The surface covered by this binder was a patchwork of loops, several of them rich in glycine and alanine, bordered by helices bearing tyrosines and charged side chains. It belonged to a diphthamide synthase domain-containing protein from unclassified Candidatus Bathyarchaeota, and the binder was a helical miniprotein of 63 residues.

The target sequence was: MKVAALFSGGKDSTLAARLVEEEGHDLRCLVTMRSGNPDSYMFHTVNVEAAGLQAEAWGKRWVQAWTQGEKERELDDLKAALEGLPVDGVVSGAIASSYQRDRVERVCGELELTHMSPLWGRGREELLRAVLGEGMKVIFTAVAAQGLDESWLGAELDETAVKRLLQLNAEYGVDPCGEGGEYETLVLDAPWFRRKIVVSKAEKTWDGVSGRYVISEAHLHPKA

The binder started as: MSDAERAREREFIKLMRIGLKKLREVEREFGDIDELDLSDPYPRGFLRKVIKFFQEAAKAKNA

In silico complex, binder last:
Amino acid sequence: MKVAALFSGGKDSTLAARLVEEEGHDLRCLVTMRSGNPDSYMFHTVNVEAAGLQAEAWGKRWVQAWTQGEKERELDDLKAALEGLPVDGVVSGAIASSYQRDRVERVCGELELTHMSPLWGRGREELLRAVLGEGMKVIFTAVAAQGLDESWLGAELDETAVKRLLQLNAEYGVDPCGEGGEYETLVLDAPWFRRKIVVSKAEKTWDGVSGRYVISEAHLHPKA
Amino acid sequence: MSDAERAREREFIKLMRIGLKKLREVEREFGDIDELDLSDPYPRGFLRKVIKFFQEAAKAKNA
């Protein structure tokens, strides 16, 4: 099946797109929704501009679409972005949020596209282990939950981070995969990337309870 | 009031304002708080962020 992937550049959307590709589907493009509204519930991500570098690193067509960021219009904007793409299906990285999955499903139903959600219903530890097992190099770019402090920003998602996320789930109910916005990630490299992303300039912001790792300069670097 | 006490009071007010804004955003996005589907990680995560801001505001008040 020819598919487009909804692509934020984080670990979940990247893993979902790769899993569909590994199953033999034709991953035609990565679709990134951009919002000028920092309060967008569906499409707000830190460093969304980096998705273009990731698409280039992966060797995939990058499709950008812009949204006003208003709740009722975001689905119309998503529909407009997907309409006319040379695909039969759409991949999303939804794990357990019916709020997010049902909205994508509705748009796909209207466009007669198959909605694929390969991460849906899988265990959180299982998914974190899959990210590590696939060899993905992932950094934290936003944190907004009890137990996640400024030291996480720019840090790599590694075995130590996975163990700590599971502890924070047990202690405070933090979603270990961050689906509730507890954290955001950015994939810098993976075995299927032709090139890797190198961050050359970034700044941390912190407001006492939440923070962001804002990348202002990054480039693609050859791999061996 | 000392400069340190003024700083703690400003931090308390700042955190309270952030928490109230986030609570209003949860209500705007998901509707009545009493009817939130807390089995869904998305509204649950947003509500946990509101709780965090209020908890931090309480710490600033008592510091």
């Amino acid at each position: 099946m020819k598919v487009a992937a909804l692509f934020s550049g984080g670990k979940d959307s990247t893993l979902a797109a790769r899993l569909v590709e590994e199953e033999g589907h034709d991953l035609r493009c990565l679709v990134t929704m951009r919002s000028g509204n920092p309060d967008s519930y569906m499409f707000h991500t830190v460093n969304v501009e980096a998705a273009g570098l990731q698409a280039e690193a992966w060797g995939k067509r990058w499709v950008q679409a812009w949204t006003q960021g208003e709740k009722e219009r975001e689905l119309d904007d998503l529909k407009a972005a997907l309409e006319g793409l040379p695909v039969d299906g759409v991949v999303s990285g939804a794990i357990a949020s019916s709020y997010q999955r049902d909205r994508v499903e509705r748009v796909c139903g209207e466009l007669e596209l198959t909605h694929m959600s390969p991460l849906w219903g899988r265990g959180r530890e299982e998914l974190l282990r899959a990210v590590l097992g696939e060899g993905m190099k992932v950094i934290f770019t936003a944190v907004a939950a009890q137990g996640l402090d400024e030291s996480w920003l720019g840090a790599e998602l590694d075995e130590t981070a996975v163990k700590r996320l599971l502890q924070l789930n047990a202690e405070y109910g933090v979603d270990p995969c961050g689906e509730g916005g507890e954290y955001e990630t950015l994939v810098l490299d993976a075995p299927w990337f032709r090139r890797k992303i190198v961050v050359s300039k970034a700044e941390k912001t912190w407001d006492g309870v939440s923070g962001r790792y804002v990348i202002s300069e990054a480039h693609l670097h050859p791999k061996a | 009031m000392s400069d340190a006490e003024r700083a703690r009071e400003r931090e308390f007010i700042k955190l309270m304002r952030i928490g109230l804004k986030k609570l209003r955003e949860v209500e705007r996005e998901f509707g009545d708080i009493d009817e939130l589907d807390l089995s869904d990680p998305y509204p649950r995560g947003f509500l946990r962020k509101v709780i965090k801001f209020f908890q931090e505001a309480a710490k600033a008040k008592n510091a």

All structures here were predicted, and every verdict on binding was computed from their interfaces rather than measured. Each design was built on the best one so far, which I'll call the parent sequence, and compared with it. The starting binder could not be placed on the target with confidence.

We began with V26I, in the binder's first helix, and the predicted interface was plausibly as stable as before. Isoleucine added a carbon to an already branched, hydrophobic side chain, but found no consistent partner on the target. The parent sequence kept its valine.

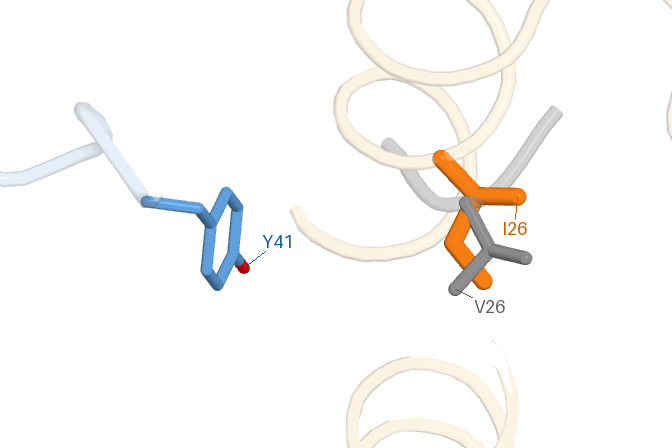
Binder substitution V26I is shown near target Y41, with the old side chain in gray, the new one in orange and the target residue in blue. Each close-up shows one of several predicted models, with close polar atoms joined by dashes; the text goes by what most predictions agree on, which may be fewer bonds.

Next came F46N, in the second helix, and the computed verdict was a loss. A large aromatic ring had given way to a short, polar amide. Neither version had a reliable position on the target, so contacts could not explain the difference, and the substitution was dropped.

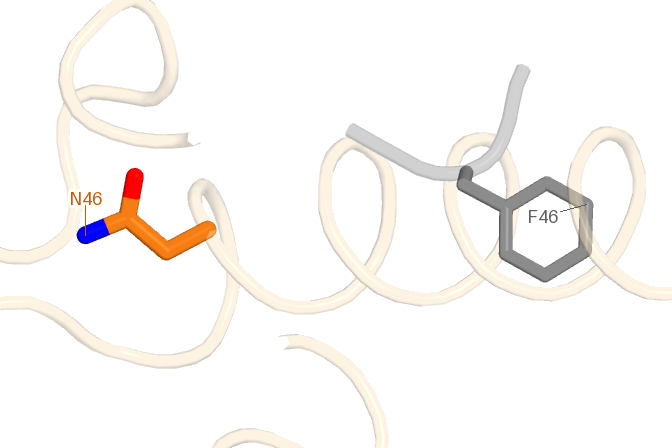
Binder substitution F46N is shown with the old binder laid onto the new pose, and no target residue near enough to be drawn.

With E56V, further along that helix, predicted binding stayed flat. Trading a negative charge for a small hydrophobic group left the binder's placement just as uncertain, and the glutamate stayed.

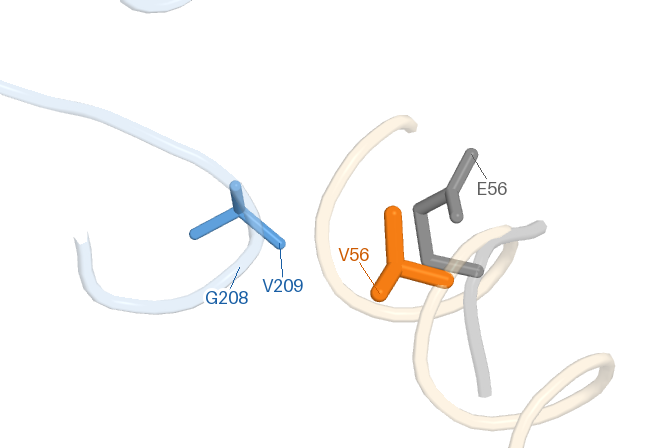
Binder substitution E56V is shown with target G208 and V209.

When the binder carried K49R, its expected affinity held steady. This second-helix position kept its positive charge, now spread over a broader group. There was still no trustworthy complex to inspect, and the parent sequence did not change.

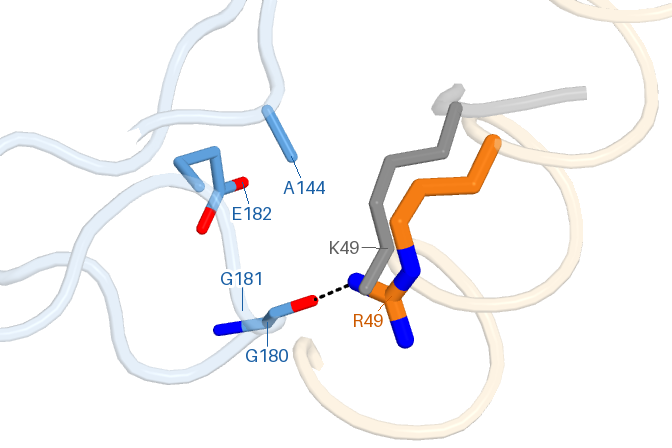
Binder substitution K49R is shown with target A144, G180, G181 and E182.

Carrying P41Q+K52Q, the binder was impaired in predicted binding. The second helix had lost both a rigid proline near its start and a positive charge further along. Without a dependable pose before or after, I couldn't assign the loss to either substitution, and neither was kept.

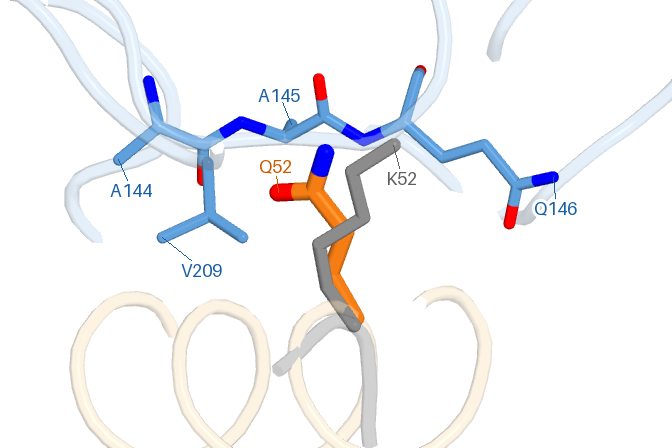
Binder substitution K52Q is shown with target A144, A145, Q146 and V209.

According to the structural model, F46Q increased binding to the target. The binder now took up a defined position, with its Q46 hydrogen-bonded to the backbone of target G180. Because glycine has no side chain, its backbone is often accessible to a polar partner, and glutamine offers an amide that phenylalanine lacks. But recall that asparagine, also an amide, had fared worse here, which suggested that length mattered along with polarity. F46Q entered the parent sequence.

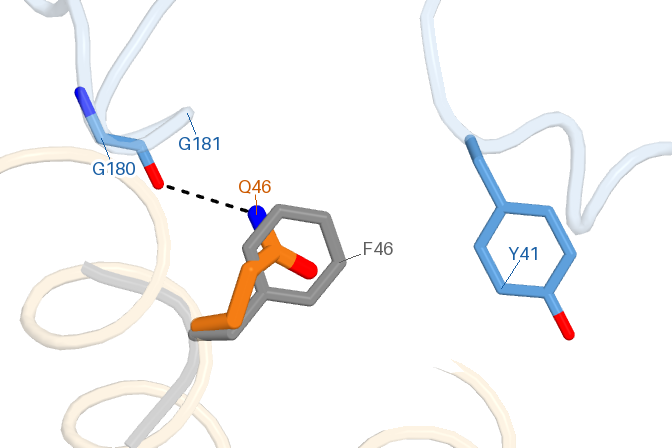
Binder substitution F46Q is shown with target Y41, G180 and G181.

After Q55F, the modelled interface was plausibly no more or less stable. Late in the binder's second helix, the glutamine had only grazed target Q146, whereas the phenylalanine rested against it. That closer contact brought no evident benefit, perhaps because a polar partner offered the ring little hydrophobic surface. The binder kept Q55.

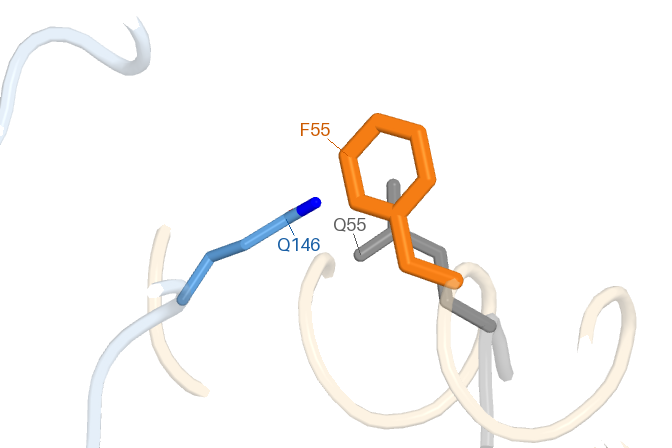
Binder substitution Q55F is shown with target Q146.

For K49F, the computed verdict was a gain. The binder's lysine had lain against target A144 and G181 and made a hydrogen bond to the G181 backbone. Phenylalanine gave up that bond, stayed against A144, and reached target V209 and S210. Elsewhere, binder R44 came close to target R124, a pairing of like charges that was unlikely to help.

My reading was that the alanine and valine offered a nonpolar patch better suited to a ring than to a charged chain. The neutral result for arginine fitted that idea, although it came from a binder with no settled position. K49F was carried forward alongside F46Q.

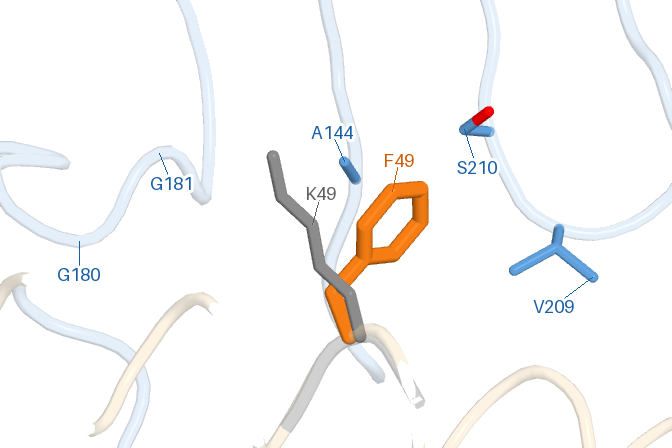
Binder substitution K49F is shown with target A144, G180, G181, V209 and S210.

When G45K was applied, predicted binding went down sharply. The glycine, in the binder's second helix, had just brushed target G180 and E182, and with lysine there the binder could no longer be placed reliably. You might have expected a lysine to welcome a nearby glutamate. The likelier story was that the helix passed too close to this loop to leave room for a long side chain. The glycine stayed.

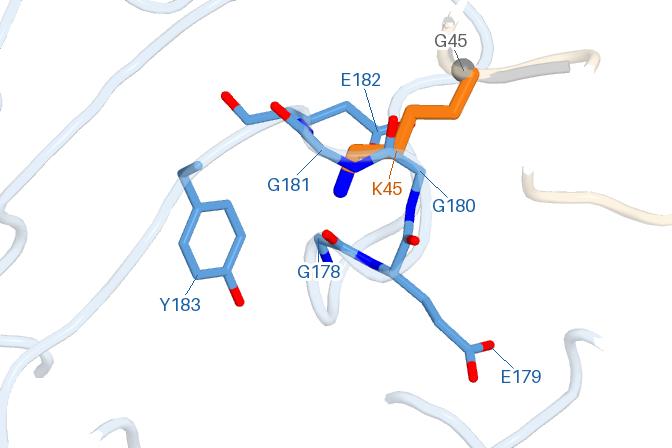
Binder substitution G45K is shown with the variant laid onto the earlier design's pose, beside target residues G178 through Y183.

With Q46N, the binder's expected affinity fell. Glutamine's hydrogen bond to target G180 was replaced by one running from backbone to backbone. Other contacts shifted too: binder E29 and Y42 lost their contacts with target Y41, E29 gained a backbone hydrogen bond to target Y99, and binder E25 moved away from the like-charged target D39. Asparagine, shorter by one carbon, probably could not deliver its amide to the same spot. The parent sequence retained Q46.

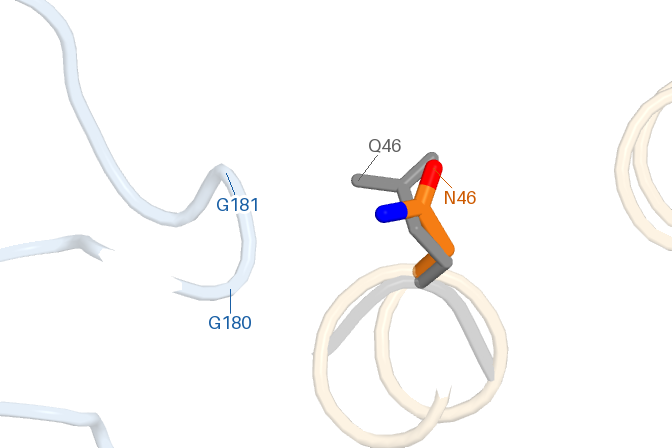
Binder substitution Q46N is shown with target G180 and G181.

Then came K21Y+F30Y, both in the first helix, and the prediction was a loss. Binder position 21 went from having no regular partner to lightly touching target D39, while position 30 leaned on target Y99 with either ring. Those contacts did not account for the decline, and neither substitution was tested alone. Both were set aside.

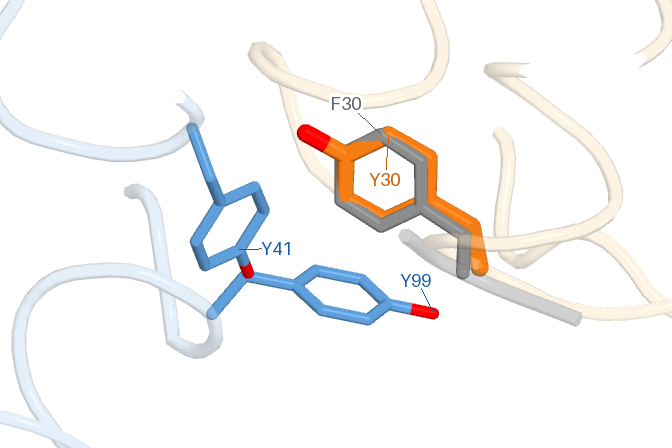
Binder substitution F30Y is shown with target Y41 and Y99.

Carrying K52W, the binder was essentially unchanged in predicted binding. Its lysine had packed against target A145, Q146 and V209, and hydrogen-bonded to the backbones of A145 and V209. Tryptophan covered the same residues without those bonds. Further off, binder E29 and Y42 lost contacts with target Y41, E29 gained a backbone hydrogen bond to target Y99, and binder R44 drew away from target R124. These gains and losses may have cancelled, and the design was not carried forward.

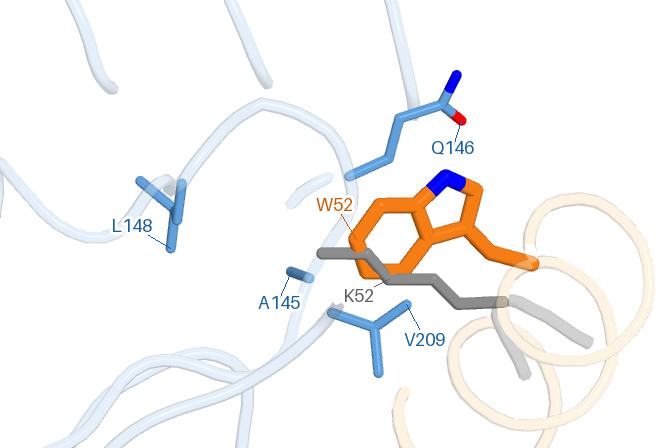
Binder substitution K52W is shown with target A145, Q146, L148 and V209.

In the structural model, K52Y+F53T increased binding by a large margin. Binder Y52 lay against target A145, Q146 and V209, without lysine's hydrogen bonds, and T53 touched V209 as the phenylalanine had. The new contacts appeared on the binder's first helix, where L15 and I18 closed onto target V209 and E29 formed a salt bridge with target R103.

One interpretation was that a smaller residue at position 53 let both helices gather around the valine, while tyrosine covered the neighbouring loop. But the substitutions arrived together, so the credit belonged to the pair, and both joined the parent sequence.

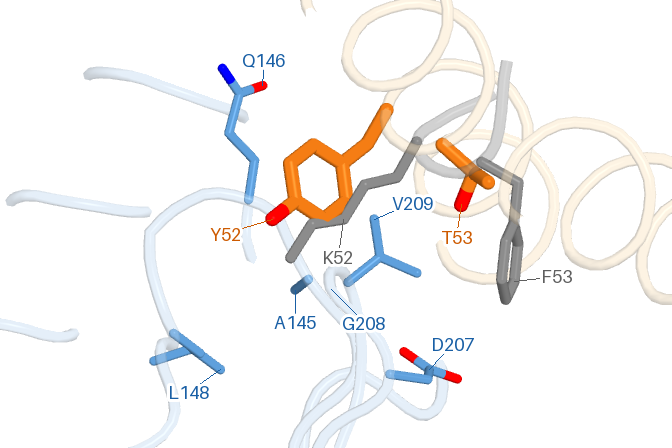
Binder substitutions K52Y+F53T are shown with target A145, Q146, L148, D207, G208 and V209.

After R48K, the predicted interface was plausibly about as stable as that of the parent sequence. From the binder's second helix, either residue hydrogen-bonded to the backbone of target Y172, although only arginine also rested on target G173. A long, positively charged donor seemed sufficient, and with nothing gained, R48 remained.

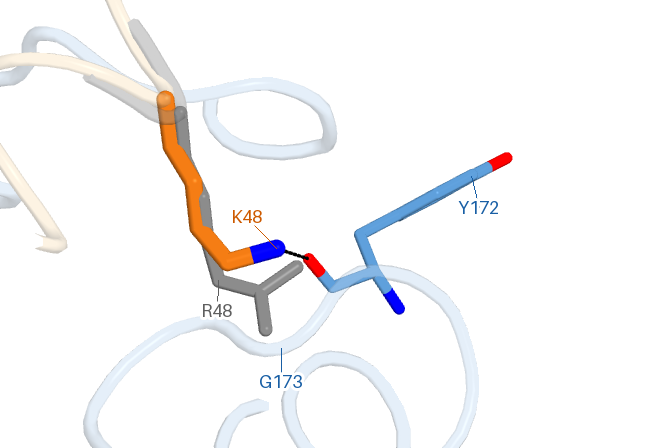
Binder substitution R48K is shown with target Y172 and G173.

For E29R+Y42T, the computed verdict was a heavy loss. Binder E29 had made the salt bridge with target R103, packed against and hydrogen-bonded to target Y99, and formed a backbone hydrogen bond with target K71, despite sitting near the target's negatively charged E74. Binder Y42 had spread across target Y99, Q100 and G180. After the substitutions, no reliable placement remained. Reversing the charge beside R103 could have been responsible, as could removing the ring, or both. Neither change was retained.

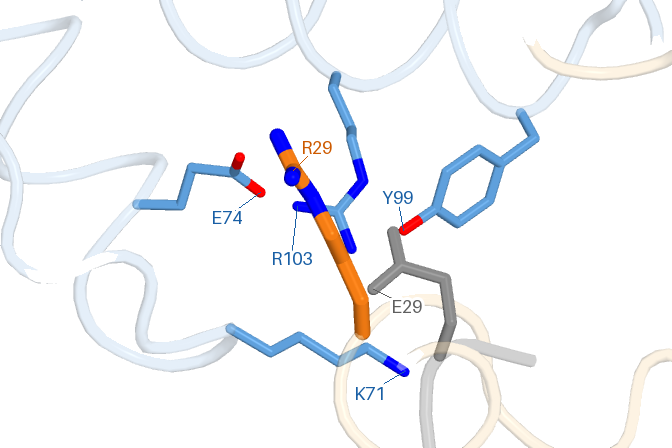
Binder substitution E29R is shown with the variant laid onto the earlier design's pose, beside target K71, E74, Y99 and R103.

With Y42N+F49I applied, predicted binding went down. Where the binder's tyrosine had packed, asparagine only skimmed target S97, Q100, E179 and G180. Isoleucine at position 49 touched target A144 and G181 but no longer reached V209 or S210, and binder I18 also lost touch with V209.

There were compensations: binder K21 met target D39, binder R48 hydrogen-bonded to the backbone of target G173, and binder R44 moved away from target R124. Shrinking both aromatic side chains probably cost more than those changes returned, though their separate shares were unknown. The parent sequence stood.

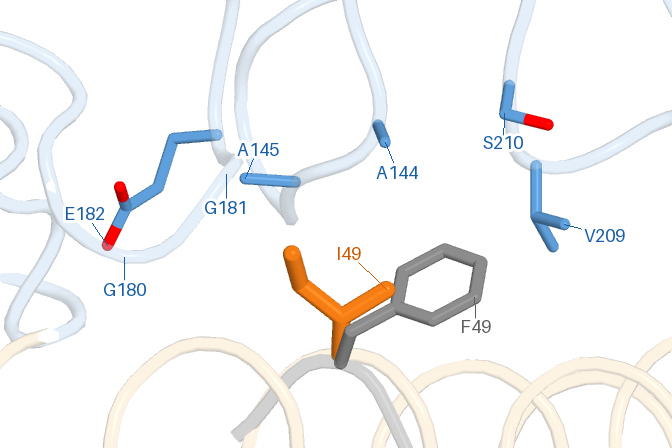
Binder substitution F49I is shown with nearby target residues, including A144, G181, V209 and S210.

The best design overall therefore carried F46Q+K49F+K52Y+F53T. It had a confidently modelled interface and was predicted to bind far better than the starting binder.

Its sequence was: MSDAERAREREFIKLMRIGLKKLREVEREFGDIDELDLSDPYPRGQLRFVIYTFQEAAKAKNA

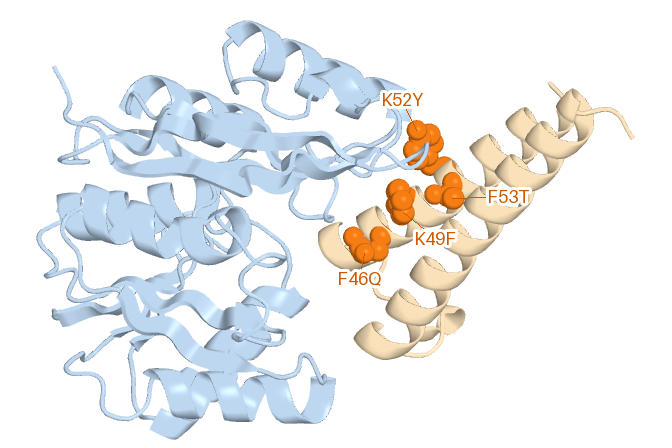
The whole final complex is shown with the target in pale blue, the binder in pale orange and the side chains that differ from the start as orange spheres.

So what did this target want from a binder? The predictions favored a largely nonpolar cradle around target V209, formed by binder L15, I18, F49, Y52 and T53, with an aromatic ring at position 49 and the tyrosine and threonine taken as a pair. At the target's G180 loop, they favored glycine over lysine at binder position 45, and a glutamine at 46, long enough to reach the backbone. Around target Y99 and R103, they favored keeping the binder's aromatic Y42 and acidic E29, although that evidence came only from paired substitutions. At binder position 48, either arginine or lysine served to reach the backbone of target Y172.

The predictions argued against a long side chain at binder position 45, a short amide at 46, shrinking the rings at 42 and 49 together, or combining a charge reversal at 29 with a small residue at 42. Bulk alone earned nothing when phenylalanine went in at 55 or tryptophan at 52. The favored binder offered hydrogen bonds to the target's exposed backbone, covered its small nonpolar patch, and left room where its loop came close.